User: The target is a pyocin knob domain-containing protein from Sellimonas, possibly just one domain of it: MYGGTEIPKNSDMNSYNKFGNYYCPTNSAALTLKNAPFTEAFTMTVEAAAGIPDKYQGQIYRRLGDGAIAYRYYSNDGSRWLDYVYFVGKSSLTN

The starting design is a 78-residue minibinder: HNYMSASQARLTLGRLDRMREQLRREPLSPAQRRRARRLARALRRARRRFERDASPAAAARVRRVADAYRAFFTRVVP

Predicted starting complex, target first:
Amino acid sequence: MYGGTEIPKNSDMNSYNKFGNYYCPTNSAALTLKNAPFTEAFTMTVEAAAGIPDKYQGQIYRRLGDGAIAYRYYSNDGSRWLDYVYFVGKSSLTN
Amino acid sequence: HNYMSASQARLTLGRLDRMREQLRREPLSPAQRRRARRLARALRRARRRFERDASPAAAARVRRVADAYRAFFTRVVP
């Protein structure tokens, strides 16, 4: 993957279940998405959980502005996406 | 097929707040500004209903408001 696939405006992130690298390039585009974890531009990777391709897919999102991460798996019974888990960065001054 | 869970409705309400904030910065026509104000009113009502009782019906109202907001936002924000 050399730059990933652009996620079109108004897309539903629940439909992104194929292995690959994707991106939403602007905050405005991100706001139009259904079921996205961020309101800001991001990159996203779809991966196979537990080494079984096309089952137990995971979505890993990284927000472009600050690198906050959101993650969710497709349920192991194959019926729905689980809720997002969020990891947000916290900066501190060490000086 | 779950249309909108309580968690999804909460995320959606936050997203709509961001759309409202960005629309404030847009050079909207008077007709567009009036429509944006109607959407903001609908958002406040849907939020109040959802916060009072996070039922499936309240979540469905959040979804309908979100669909209308997204359609408007897509037309007026490049």

Where does it sit?

Reply: Its first and third helices lie against the target's short helix around Leu31 and nearby loops, including the stretch from Leu33 to Thr39. Nothing here is measured in a lab: every structure and outcome comes from a computer prediction.

User: Does changing the binder's Arg18 to His, Met19 to Leu, Arg70 to Phe and Phe73 to Gln weaken or strengthen binding?

Reply: It weakens predicted binding greatly, leaving no reliable placement. Originally, Arg18 rests on target Thr39, Met19 on target Leu31, Arg70 on target Thr32 and Lys34, and Phe73 on target Ser28, Leu31 and Thr32. Polar Gln may cover that last patch poorly, but no change can be singled out.

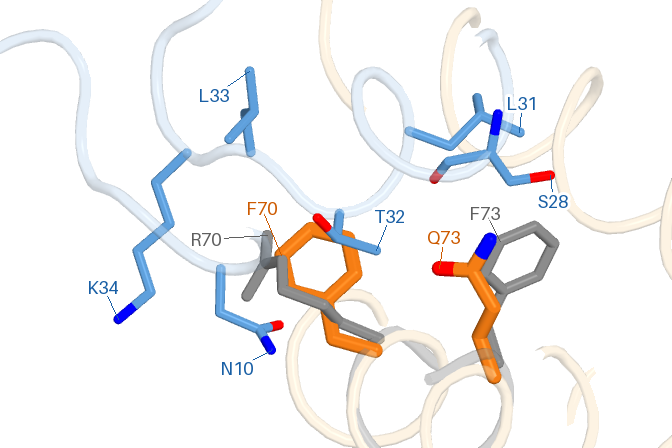
Arg70 to Phe and Phe73 to Gln, overlaid on the earlier pose near target Leu31, Thr32 and Lys34, with old side chains gray, new ones orange and target residues blue. Here and below, any dashes link polar atoms that lie close in one sampled model; only those that persist from model to model count as bonds in the text.

User: Do Ser5 to Glu, Arg15 to Met and Arg70 to Met hurt binding?

Reply: Yes, badly, in the prediction, which finds no clear docking. Ser5 has no lasting contact, but Arg15, in the first helix, hydrogen-bonds to the backbone of target Ala30, Ala36 and Phe38. Met's side chain cannot donate those bonds, which may contribute.

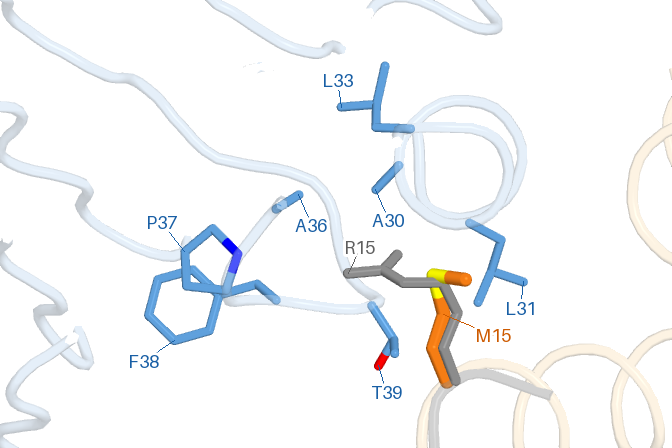
Arg15 to Met, overlaid on the earlier pose near target Ala30, Ala36 and Phe38.

User: With Asn2 to His, Ala59 to Lys, Arg61 to Gln and Arg63 to Glu, would the complex be more or less stable?

Reply: More stable, as modelled, so this becomes the working design. None of these positions touches the target steadily beforehand. Afterward, Glu63 in the third helix grazes target Lys34. Opposite charges could help, though the credit belongs to the group.

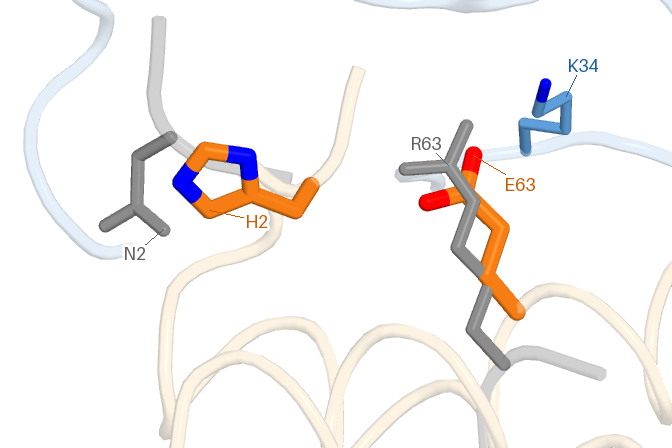
Arg63 to Glu and Asn2 to His, with target Lys34.

User: Are Ser5 to Asp, Ser7 to Met, Arg15 to Trp and Arg70 to Glu likely to hurt the interaction?

Reply: Yes, they likely hurt it severely, and the predicted arrangement becomes uncertain. In the working design, Ser5 brushes target Asp83 and Ser7 hydrogen-bonds to it. This mutant removes that hydroxyl, puts a negative charge nearby and replaces two interface arginines, so several causes are plausible.

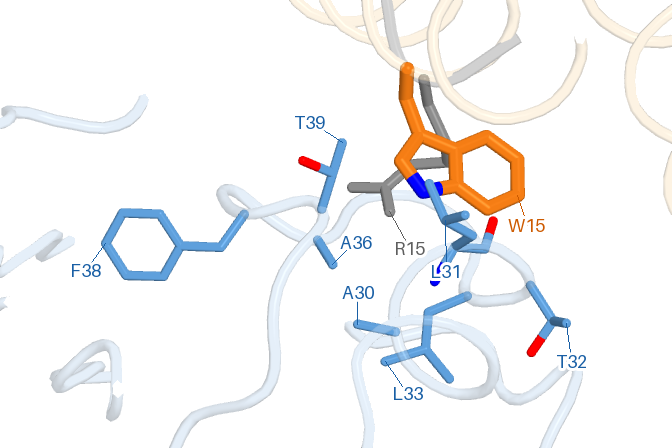
Arg15 to Trp, overlaid on the earlier pose near target Ala30, Leu33 and Phe38.

User: Will the target be bound less tightly after Leu11 to Met, Gly14 to Asn and Ala66 to Gly?

Reply: No, more tightly by prediction, and all three enter the working design. Met11, in the first helix, leans on target Tyr84 just as Leu does, while positions 14 and 66 make no steady contact before or after. The contacts don't explain the gain.

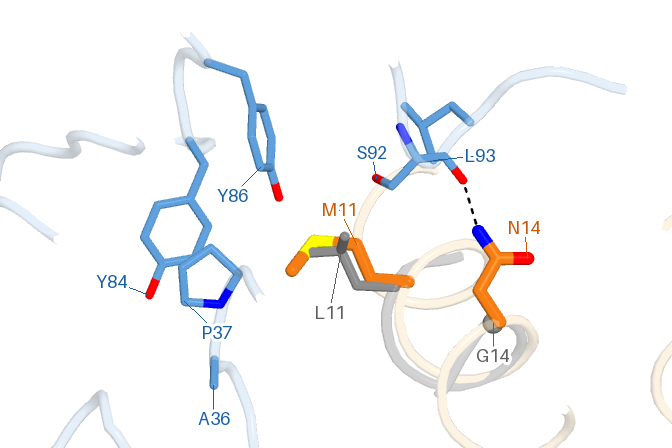
Leu11 to Met and Gly14 to Asn, near target Pro37, Tyr84 and Tyr86.

User: Do Met11 to Phe, Asp67 to Asn and Val77 to Ile weaken or strengthen binding?

Reply: They weaken computed binding sharply, with no trustworthy pose. Phe may be too bulky where Met11 meets target Tyr84. Asn also removes the charge from Asp67, which skims target Lys34, and Ile enlarges Val77, which lightly touches target Lys9 and Ser28. Their effects can't be separated.

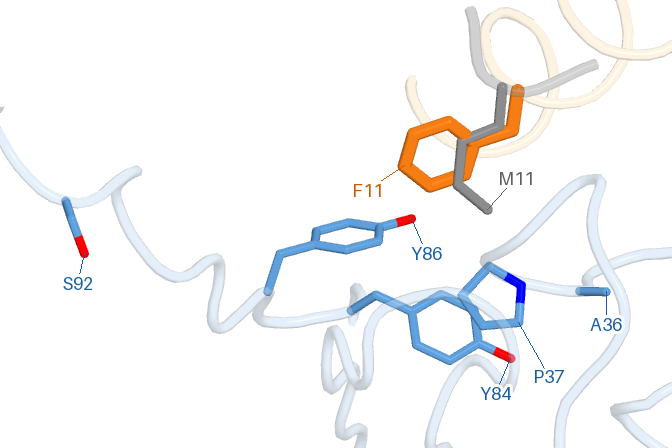
Met11 to Phe, near target Pro37, Tyr84 and Tyr86.

User: Do Arg10 to Phe, Met19 to Tyr and Val77 to Asp hurt binding?

Reply: Yes, the expected loss is large, and the binder has no settled position. Arg10 has no regular partner. A rigid Tyr might fit target Leu31 worse than flexible Met19, or a charge at the binder's tail might be unwelcome.

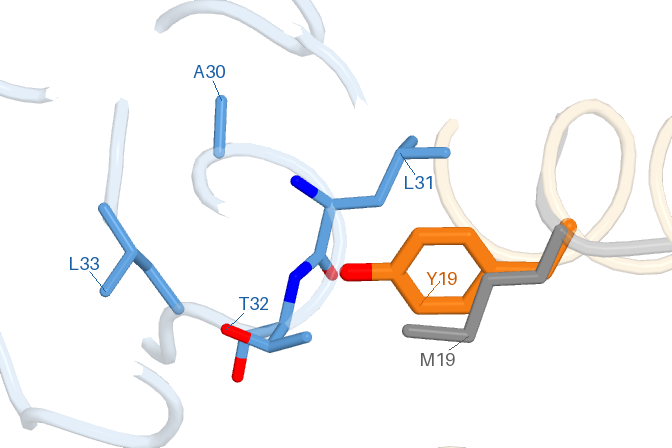
Met19 to Tyr, overlaid on the earlier pose near target Ala30 and Leu31.

User: With Arg70 to Ala alone, would the complex be more or less stable?

Reply: Less stable, the model says. Arg70, in the third helix, lies against target Thr32 and Lys34, whereas Ala merely grazes target Asn10. The binder's Arg15 also trades its bonds to the target backbone at Ala30, Ala36 and Phe38 for one at Leu31. Arg70's packing seems to steady the interface despite the like charge beside it.

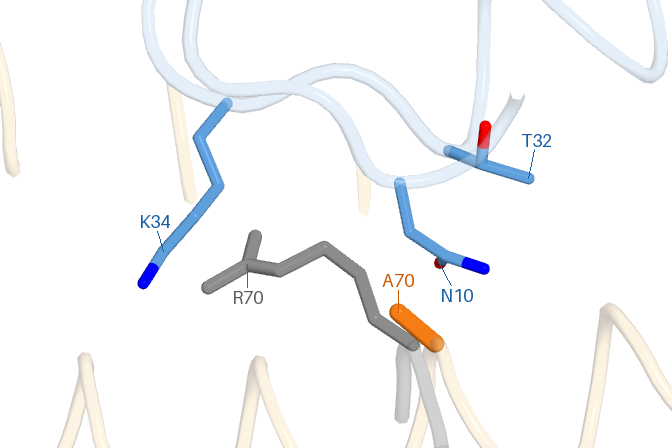
Arg70 to Ala, with target Asn10, Thr32 and Lys34.

User: Are Ser7 to Arg, Arg15 to Val, Gln22 to His and Phe73 to Thr likely to hurt the interaction?

Reply: Yes, heavily, and no dependable complex is predicted. The changes remove Arg15's hydrogen-bonding tip and Phe73's ring, and alter Gln22, which bonds to target Ser28, and Ser7, beside target Asp83. Any could contribute.

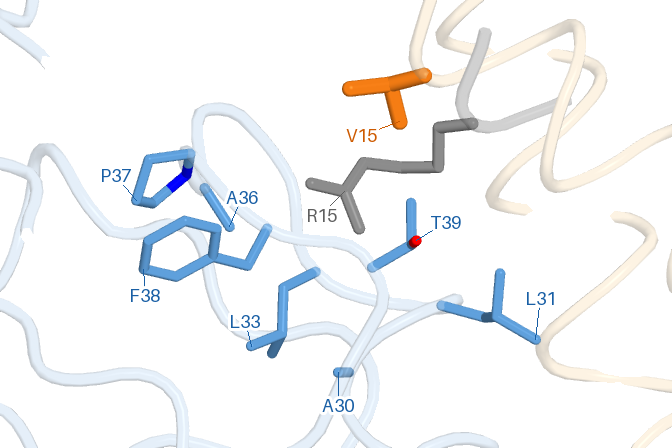
Arg15 to Val, near target Ala30, Ala36 and Phe38.

User: Will the target be bound less tightly after Arg15 to Val by itself?

Reply: Yes, far less tightly in the prediction. Val still touches target Leu31 and Thr39 but makes none of Arg's backbone bonds. The binder's Gln22 also loses its bond to target Ser28, while Ser7 gains one to target Asp83. Packing alone apparently cannot replace Arg's guanidinium group, which can donate to several backbone carbonyls at once.

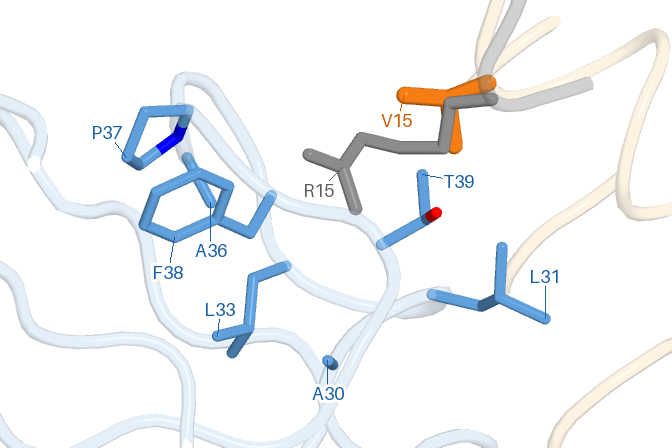
Arg15 to Val, with target Leu31, Phe38 and Thr39.

User: Does Asn14 to Trp weaken or strengthen binding?

Reply: It strengthens predicted binding and joins the working design. Asn14 has no steady partner, while Trp reaches from the first helix to target Thr39, probably burying more surface. Nearby, Met11 gains contact with target Asn35, Arg15's packing shifts from target Leu31 to Ala36, and Gln22 swaps its bond to target Ser28 for contact with Leu31.

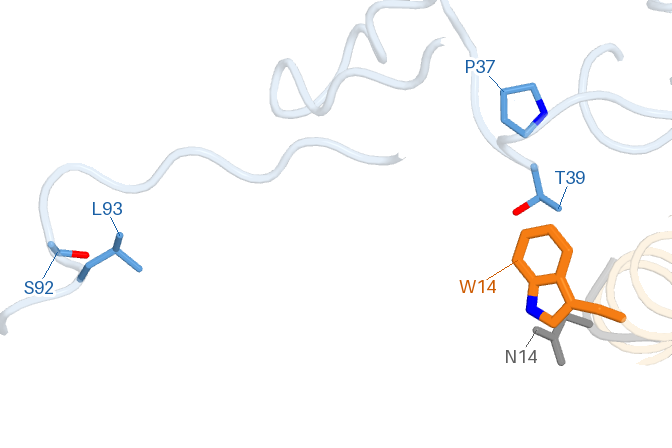
Asn14 to Trp, near target Pro37 and Thr39.

User: Do Gln8 to Met, Arg15 to Ala, Arg18 to Met and Arg70 to Phe hurt binding?

Reply: Yes, modelled binding falls steeply, without a convincing pose. Gln8 only brushes target Asn14 and Asn35, but Arg18 here forms a salt bridge with target Glu40, which Met cannot. Arg15 and Arg70, each costly to replace alone, are likely contributors too.

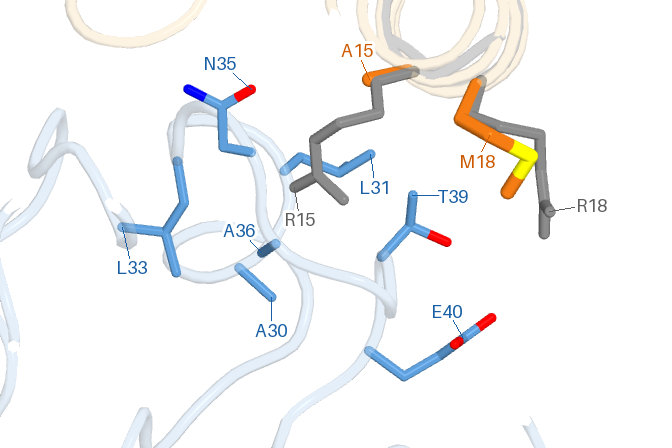
Arg15 to Ala and Arg18 to Met, overlaid on the earlier pose near target Ala36, Thr39 and Glu40.

User: With Trp14 to Val, Arg15 to Glu, Met19 to Tyr and Gln22 to Phe, would the complex be more or less stable?

Reply: Much less stable by prediction, with the docking unresolved. Val shortens the reach toward target Thr39, and two rings may crowd target Leu31. Glu15 would also offer a negative charge to backbone oxygens that favor donors. The blame can't be divided.

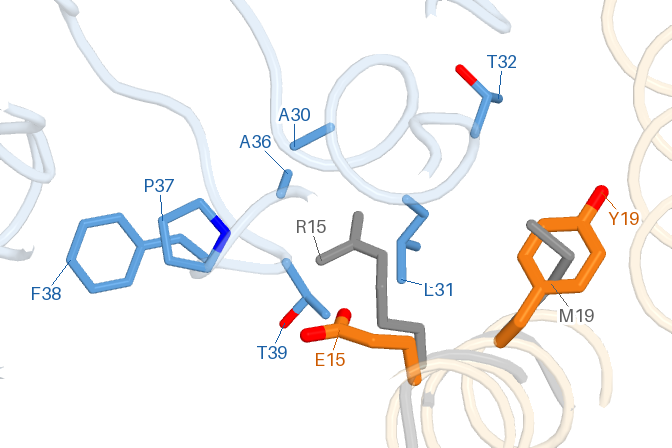
Arg15 to Glu and Met19 to Tyr, overlaid on the earlier pose near target Ala30, Leu31 and Phe38.

User: Is Asp67 to Leu likely to hurt the interaction?

Reply: Yes, it likely does great harm, and the model cannot place the binder reliably. In the working design, Asp67 in the third helix forms a salt bridge with target Lys34. Leu cannot, which may leave that lysine uncompensated beside the binder's Arg70.

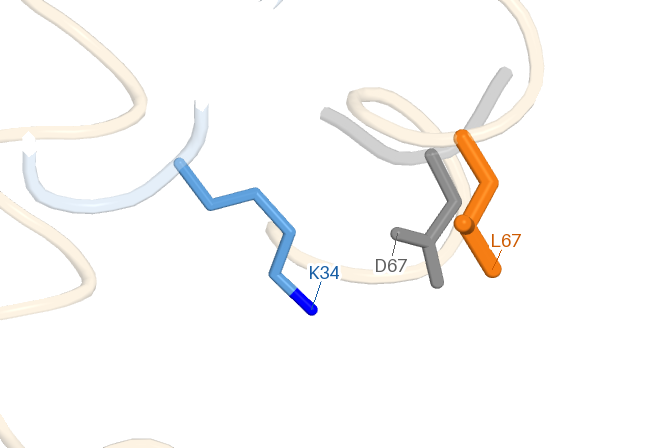
Asp67 to Leu, with target Lys34.

User: Will the target be bound less tightly after Arg15 to Trp?

Reply: Yes, far less tightly as computed, with no well-defined complex. Arg15 bonds to the backbone of target Ala30, Leu33, Ala36 and Phe38, and Trp has only one side-chain donor. Since small Val and large Trp both fare poorly, the site seems to need Arg's reach and multiple donors.

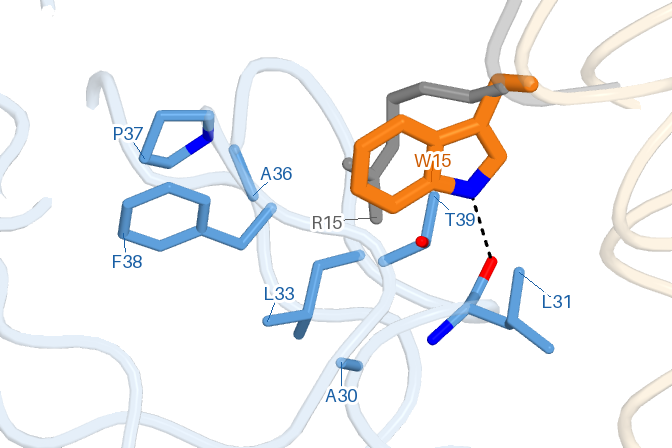
Arg15 to Trp, near target Ala30, Leu33, Ala36 and Phe38.

User: Does Met11 to Leu weaken or strengthen binding?

Reply: It strengthens predicted binding, so the working design regains its original Leu. Both side chains rest on target Asn35 and Tyr84, so the contacts don't show why. The less flexible Leu may fit better now that Trp14 is present, or Met may never have helped.

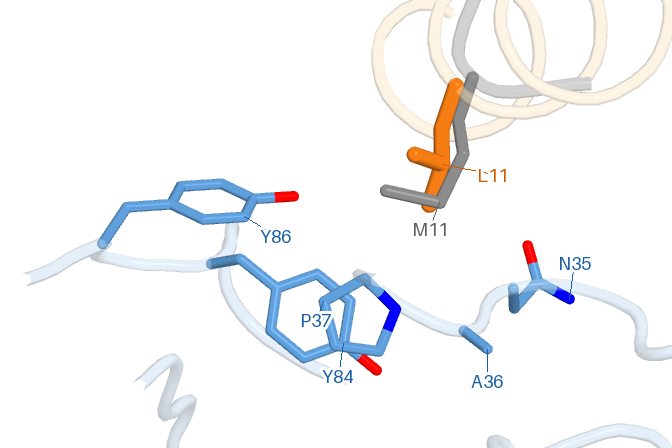
Met11 to Leu, with target Asn35 and Tyr84.

User: Which design comes out best overall?

Reply: That last mutant, which has a confidently modelled interface and is predicted to bind far better than the start: HHYMSASQARLTLWRLDRMREQLRREPLSPAQRRRARRLARALRRARRRFERDASPAAKAQVERVGDAYRAFFTRVVP

It carries Asn2 to His, Gly14 to Trp, Ala59 to Lys, Arg61 to Gln, Arg63 to Glu and Ala66 to Gly.

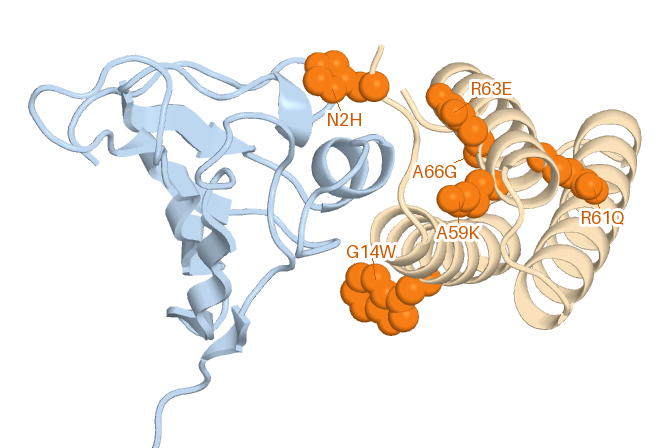
The final complex, with the target pale blue, the binder pale orange and side chains that differ from the start as orange spheres.

User: What does this target want from a binder?

Reply: The predictions favor Arg15 bonding to the target backbone from Ala30 to Phe38, an acidic Asp67 paired with target Lys34, and a long Arg70 lying across target Thr32 and Lys34. They also favor a large ring at position 14 on target Thr39, and Leu11 against target Asn35 and Tyr84.

The binder's Met19, Gln22 and Phe73 cover target Leu31, Arg18 meets target Thr39, and Ser7 and Thr74 hydrogen-bond to target Asp83 and Asn10 respectively, though none is tested alone. The predictions argue against replacing Arg15, making position 67 hydrophobic or trimming Arg70 to Ala.